# Side-chain swaps in a minibinder against a DUF192 protein

A tryptophan on a β-strand marked the binding site of the target, a DUF192 domain-containing protein from Cyanophyceae. Every structure and binding change described here came from a computational prediction, and none was measured.

Target sequence: MLVFLEQRWLQRLAIAVIPLSILGLSCRGQAESDRAQYLPIGAEVKIGGQRLELEVAATPAQQARGLMFRPRLADNRGMIFPFSQARPVSFWMFNTPEPLDMIFLYQGEVRAIVREVPPCLAMPCPSYGPALVPIDAVIELRAGRSQELGLNRGDRLNVQFLQPVGQTVPTSQEP

Starting binder, 64 residues: MDKSDKYRLVFVVEGDETYYAIFKAKGDYPQSRMILSDNGEYDLIYSGLTEEEAQKKMEELLKQ

Modelled complex:
């Protein structure tokens, strides 16, 4: 009977519930976001019934930068990296602060997906990809998006380019 | 730049198989961050590695 007295003084521990309604949003990465590349939408693809808008990294300089320093992509956005000649490729996440899904294509077929690839903040950084098979385009989406869309290896994608490959869409047209 | 730029650890996805591979740069190709694996620029030096094997190999190579 006296053994239960210890539980009663534990109940006198005042649980100070501090309602902290302050959204402590530290200003994130304005200087880092200034280093980011933003390219015009130049392609579209439908995956799992969803229309996605793709920035096109067409030039070697645009491809080298890719999504470096970019904040999280919206659910309907991504970047496509078309290659004029199919070749084995791998991609890194150096200076890429948000995790990504990497989708490797050959002639519209999904040859590999690497899902939820983590950021890499310091060298050495690993690369990811099918490495030994020809790839003619890569699509990058926010991490988890390819799974949400039900995308799998072997699926066929029809990427519709709005401008010729190798040109940057200069601006959005009419809303 | 240190020697970490000469060795490239790759997580390979091939069909239903995954493994680690290590490539060595044949020269000073340091600058692109979204790198295409061009056949003329890198030599495959280890393949079919587990994650643990790859980590050990990379540690050894970077100590050279």
């Amino acid at each position: 009977m006296l053994v239960f007295l210890e539980q009663r003084w534990l109940q006198r521990l005042a649980i100070a519930v501090i309602p902290l309604s302050i959204l402590g949003l530290s200003c994130r990465g304005q200087a880092e976001s200034d280093r980011a590349q933003y390219l015009p939408i130049g392609a579209e693809v439908k995956i799992g019934g969803q229309r996605l808008e793709l920035e096109v990294a067409a030039t070697p300089a645009q491809q080298a930068r890719g999504l470096m320093f970019r904040p999280r992509l919206a659910d309907n956005r991504g970047m496509i990296f078309p290659f004029s000649q199919a070749r084995p490729v791998s991609f890194w996440m150096f200076n890429t602060p948000e995790p990504l899904d990497m989708i490797f294509l050959y002639q519209g077929e999904v040859r590999a997906i690497v899902r939820e690839v983590p950021p890499c903040l310091a060298m050495p950084c690993p690369s990811y990809g099918p490495a030994l098979v020809p790839i003619d385009a890569v699509i990058e989406l926010r991490a988890g998006r390819s799974q949400e869309l039900g995308l799998n290896r072997g699926d066929r994608l029809n990427v519709q380019f709005l401008q010729p490959v190798g040109q940057t869409v200069p601006t959005s047209q009419e809303p | 730049m240190d020697k970490s730029d000469k060795y490239r650890l790759v997580f390979v996805v091939e069909g239903d198989e995954t493994y680690y591979a290590i490539f060595k740069a044949k020269g000073d190709y340091p600058q692109s961050r979204m790198i295409l694996s061009d056949n003329g620029e890198y030599d495959l030096i280890y393949s079919g590695l587990t994650e643990e094997e790859a980590q050990k190999k990379m540690e050894e190579l970077l100590k050279q």

That tryptophan, target Trp92, lay against binder Arg8. The binder's first strand paired with the backbone of target Ser127 and Gly129 through Leu9, Phe11 and Val13, and binder Asp16 formed a salt bridge with target Arg153. A second patch, from binder Arg33 to Leu36, met target Met68, Arg87, Val89 and Phe91. Each variant was made from, and compared with, the best design so far, called the parent.

1. L36F and S37D changed the binder's third strand, where Leu36 rested on target Arg87 and Val89, and Ser37 grazed Pro88, Val89 and Ser90. Introduced together, they left predicted affinity about the same. Phe36 additionally reached target Phe83, and Asp37 made a backbone hydrogen bond with Pro88. The added contacts brought no evident benefit, and neither swap was kept.

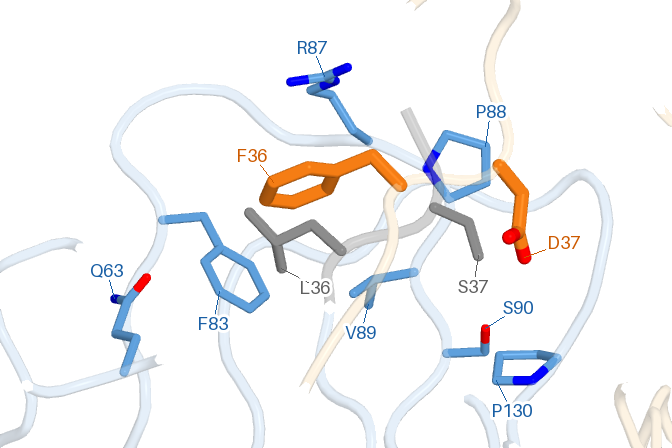
L36F and S37D near target Phe83, Arg87, Pro88 and Val89, with old side chains gray, new ones orange and target residues blue. The close-ups each come from a single predicted structure, whose polar contacts are dashed; the discussion ignores those that don't recur across predictions.

2. V12T replaced a first-strand valine that touched target Ala131. In the parent, this swap produced a loss in predicted binding. The variant could not be placed reliably on the target. Threonine is close to valine in shape, so the cost probably came from exchanging a methyl group for a polar hydroxyl.

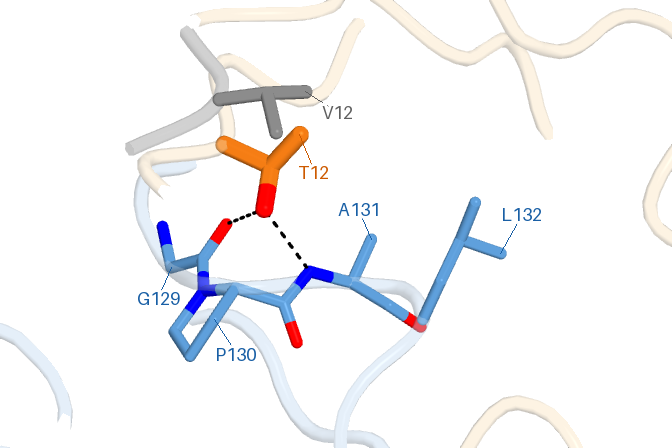
V12T beside target Pro130, Ala131 and Leu132.

3. R8F and V10L also altered the first strand. Arg8 had lain on target Trp92 and hydrogen-bonded to Ser127, which binder Val10 also touched. Had these swaps been made, the prediction ran, binding would have been severely compromised. No dependable structure of the complex emerged. Loss of the hydrogen bond or of a compact, strand-favoring valine may have been responsible.

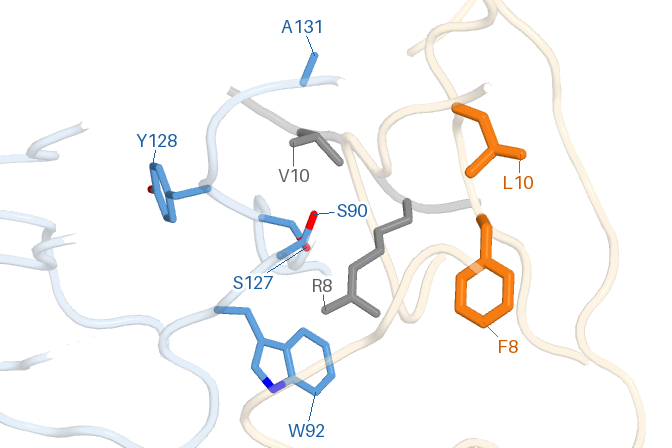
R8F and V10L near target Trp92, Ser127 and Tyr128.

4. R8M and R33Y replaced two binder arginines, the first contacting target Trp92 and Ser127, the second reaching from a loop to target Met68. The computed verdict was an impaired binder. Its position on the target was uncertain, so contacts offered no explanation. Methionine, like phenylalanine, could not donate Arg8's hydrogen bond, but either swap might have caused the loss.

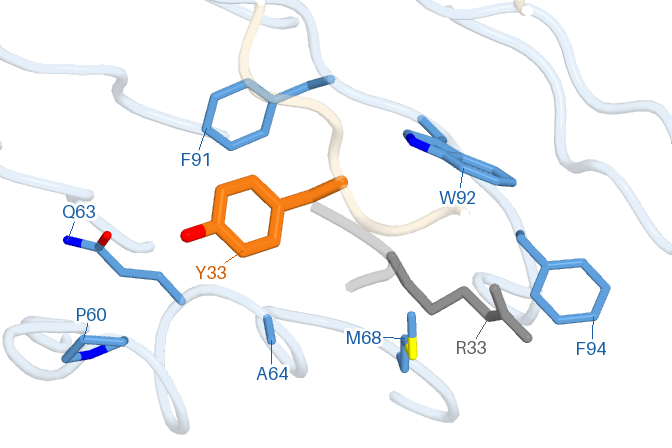
R33Y, overlaid on the parent's pose, near target Met68, Trp92 and Phe94.

5. R33H and L36I changed the loop arginine on target Met68 and the strand leucine on target Arg87 and Val89. Against the parent, predicted binding was roughly a tie. His33 hydrogen-bonded to the backbone of target Gln63 and Trp92 and nestled against Ala64, Phe81 and Phe91, while Ile36 only brushed Pro88 and Val89. A gain at one position may have offset a loss at the other. The starting design remained the parent.

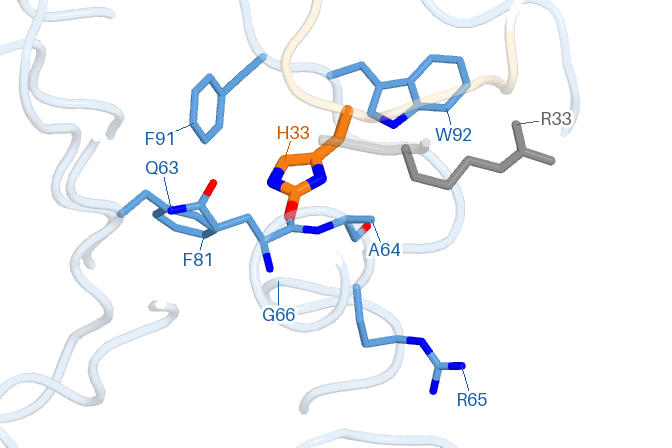
R33H among target Gln63, Ala64, Phe81, Phe91 and Trp92.

6. I35V and N39M changed two loop residues. Ile35 had skimmed target Ser90 and Trp92, and Asn39 had no lasting contact. The variant's modelled grip tightened greatly, and it became the parent. The binder shifted, with Val35 making backbone hydrogen bonds to target Ala64 and Trp92 and touching Met68. Met39 bonded to the backbone of target Pro88 and lay along Pro88, Val89 and Ser90. Binder Phe23 took over from Val12 against target Ala131. The smaller valine may have let the loop approach while methionine supplied a nonpolar anchor, though neither swap was tested alone.

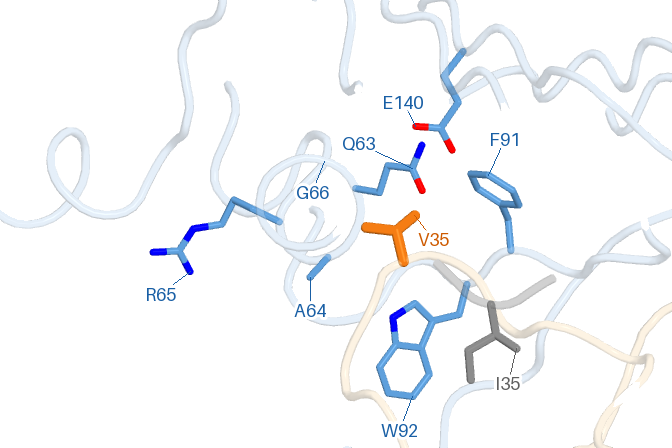
I35V, with the old binder overlaid on the new pose, near target Ala64, Phe91 and Trp92.

7. M34S shortened a loop residue that touched target Ala64 and made a backbone hydrogen bond to Trp92. Introduced into the binder, it improved predicted affinity and was carried forward. Ser34 kept both interactions, so the contacts did not explain the gain. Perhaps a small polar side chain was easier to accommodate in the repositioned loop.

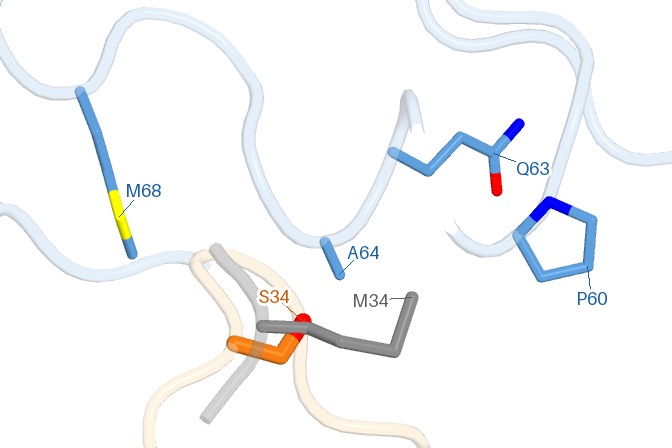
M34S beside target Gln63, Ala64 and Met68.

8. D38E lengthened a third-strand aspartate that formed a salt bridge with target Arg87. In the parent, it produced no net change in computed binding and was not kept. Glu38 preserved the bridge and also leaned on the arginine, suggesting that either acid could reach this flexible partner.

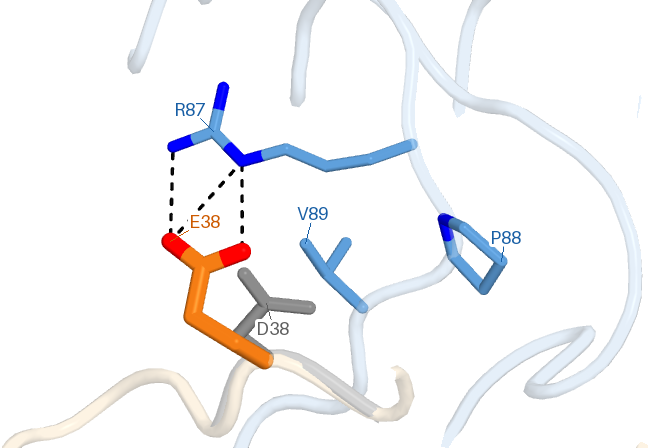
D38E, with the old binder overlaid on the new pose, near target Arg87, Pro88 and Val89.

9. V10F enlarged the first-strand valine lying on target Ser127 and Tyr128. Had this swap been made, binding would be expected to have suffered badly. Phe10 added contacts with target Ser90, Gly129 and Ala131, but binder Phe23, Val35 and Met39 lost theirs with target Leu132, Ala64 and Ala131, respectively. The ring probably acted as a wedge, gaining local contact at the expense of the wider fit.

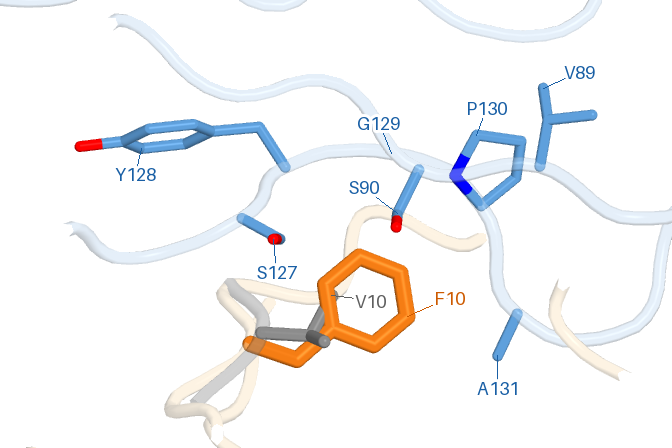
V10F among target Ser90, Ser127, Tyr128, Gly129 and Ala131.

10. R33F and M39W put aromatic rings at two loop positions. Arg33 had touched target Trp92, Phe94 and Met123, and Met39 had covered target Pro88 to Ser90 and Ala131. The predicted verdict was a greatly impaired binder. No trustworthy placement was found. A rigid indole may not have fitted where flexible methionine did, although Phe33 could also have been at fault.

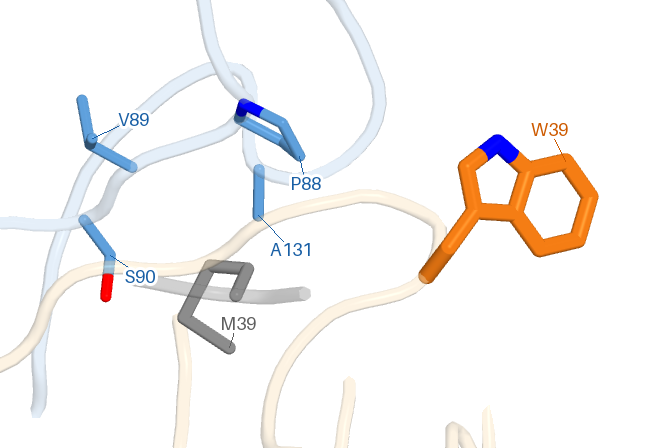
M39W, overlaid on the parent's pose, near target Pro88, Val89, Ser90 and Ala131.

11. V10W and S37Y replaced the valine on target Ser127 and Tyr128 and the serine whose backbone paired with target Ser90. In computed binding, the advantage went to the parent by a wide margin. Trp10 spread onto target Ser90 and Ala131 and hydrogen-bonded to Gly129, while Tyr37 touched Arg87 and lost the Ser90 pairing. Binder Phe23 again left target Leu132, and binder Arg33 left Trp92 and Phe94. Given V10F, bulk at position 10 was a likely contributor.

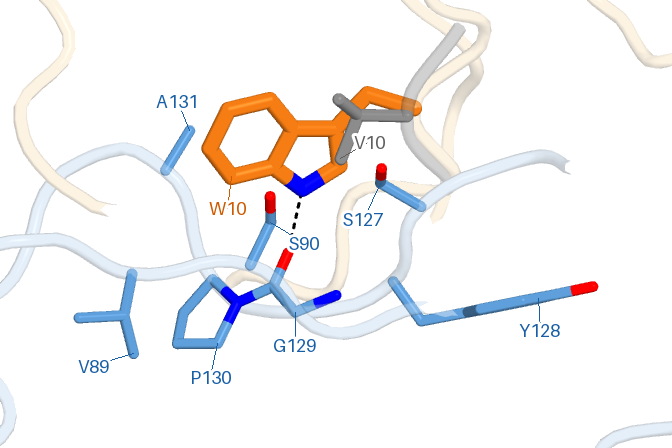
V10W among target Ser90, Tyr128, Gly129 and Ala131.

12. S4A removed the hydroxyl from a loop serine that scarcely reached target Met123. The predicted grip neither tightened nor loosened appreciably, and the parent stayed. Ala4 made the same glancing contact, and binder Val35 picked up one with target Trp92. The hydroxyl apparently contributed little.

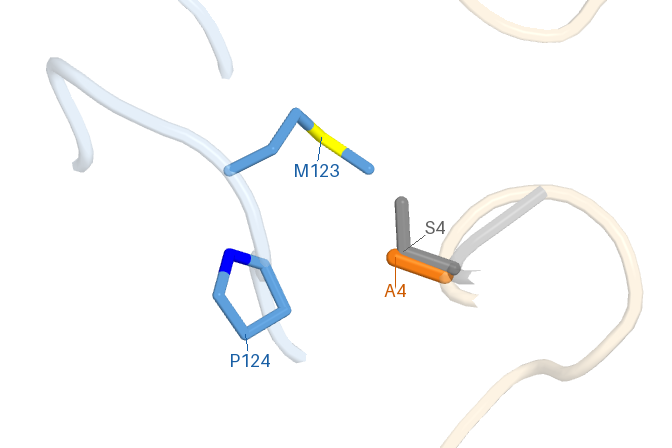
S4A near target Met123 and Pro124.

13. R8W and F11D changed the first strand. Arg8 by then only grazed target Trp92 and Ser127, whereas Phe11 lay on Tyr128 and paired with the backbone of Ser127 and Gly129. Introduced into the binder, the swaps sharply reduced predicted affinity. The complex could not be modelled with confidence. Aspartate favors strands poorly and would have put a charge against an aromatic surface, making it a plausible cause, but its effect was not separated from that of Trp8.

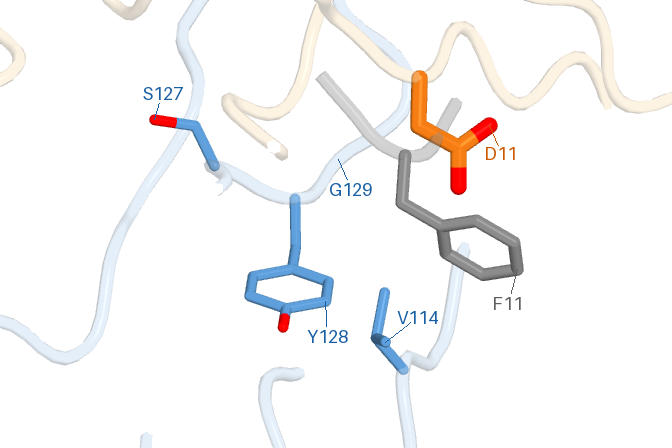
F11D, overlaid on the parent's pose, near target Val114, Ser127, Tyr128 and Gly129.

14. S4F put a ring in place of the loop serine at the fringe of target Met123. In the parent, it produced essentially no change in predicted binding and was not adopted. Phe4 settled on target Met123 and Pro124, and binder Arg8 gained contact with Ser127. Together with S4A, this suggested that position 4 had little influence on binding.

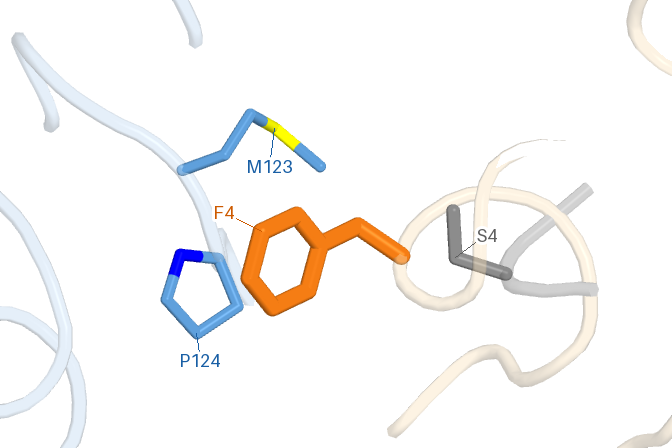
S4F near target Met123 and Pro124.

15. S37I and G40S changed the third-strand serine paired with target Ser90 and a loop glycine that just brushed Pro88. Had both been made, the prediction indicated, binding would have improved, so this variant became the parent. Ile37 kept the backbone pairing and added packing against target Ser90, and Ser40 rested on Pro88. Binder Val10 lost contact with target Ser127, as did Val35 its packing against Ala64 and Arg65. The β-branched isoleucine may have steadied the strand, but the credit belonged to the pair.

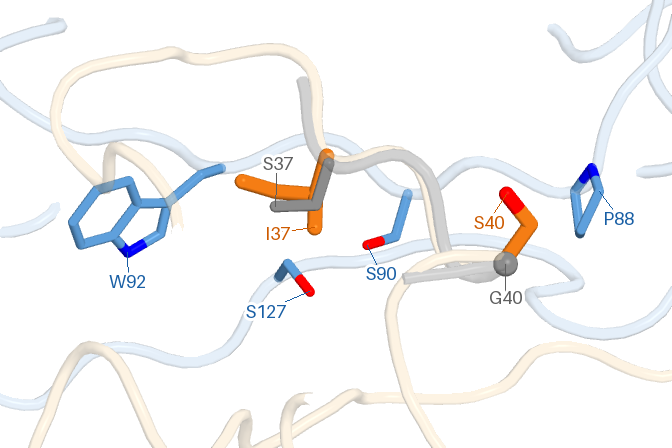
S37I and G40S near target Pro88, Ser90 and Trp92.

16. S34G removed the loop side chain touching target Ala64, and M39N restored asparagine where methionine had covered target Pro88 to Ser90 and Ala131. The computed verdict was a much poorer binder, and the parent was retained. Gly34 made a backbone hydrogen bond to target Trp92, and Asn39 added hydrogen bonds to Ser90 and Ala131, but binder Phe11 and Arg33 lost target Val114 and Phe94, respectively. The polar bonds may have been a poor substitute for methionine's packing, and glycine may have slackened the loop.

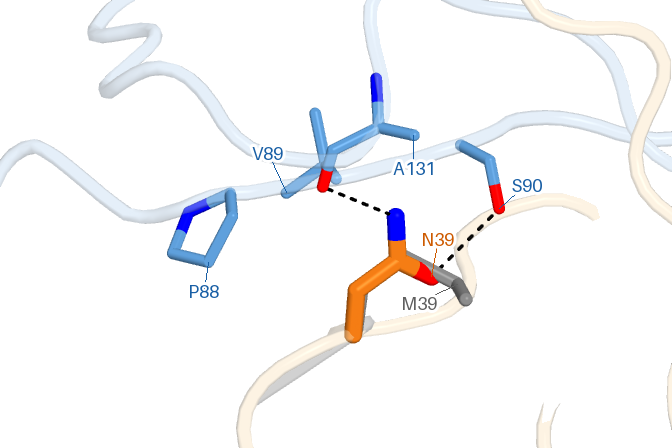
M39N beside target Pro88, Val89, Ser90 and Ala131.

The best design was variant 15, which carried M34S, I35V, S37I, N39M and G40S. It was predicted to bind far better than the starting design, and its interface was modelled with confidence.

Final binder: MDKSDKYRLVFVVEGDETYYAIFKAKGDYPQSRSVLIDMSEYDLIYSGLTEEEAQKKMEELLKQ

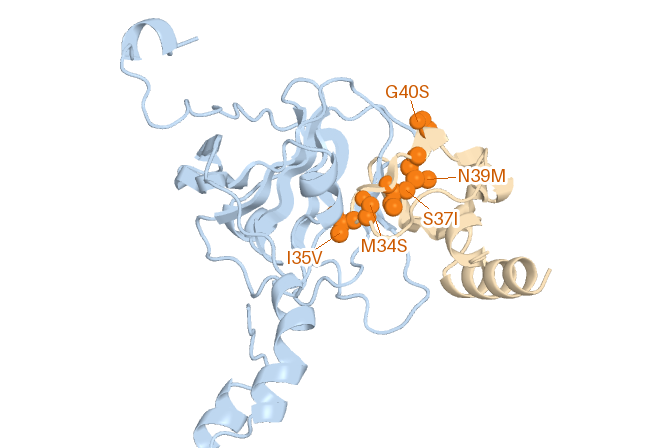
The whole final complex, with the target pale blue, the binder pale orange and the side chains that differ from the start as orange spheres.

The predictions favored a binder that paired its backbone with two target strands. Along target Ser127 to Gly129, binder Leu9, Phe11 and Val13 combined that pairing with nonpolar side chains covering target Pro126, Tyr128, Val114 and Ala112. Binder Tyr20 and Phe23 added aromatic packing on target Pro126, Ala131 and Leu132. Along target Pro88 to Trp92, the favored combination on the binder was a small serine at 34, compact valine at 35, nonpolar leucine at 36, β-branched isoleucine at 37, flexible methionine at 39 and serine at 40. Acids at binder positions 16 and 38 met target Arg153 and Arg87.

The predictions disfavored an aromatic ring in place of binder Val10 and a polar threonine in place of Val12. Replacing binder Arg8, Phe11 or Met39, or putting phenylalanine or tyrosine at 33, also accompanied losses, though only paired swaps tested these. Overall, side chains that preserved the fit along both strands were favored over those that merely added contacts.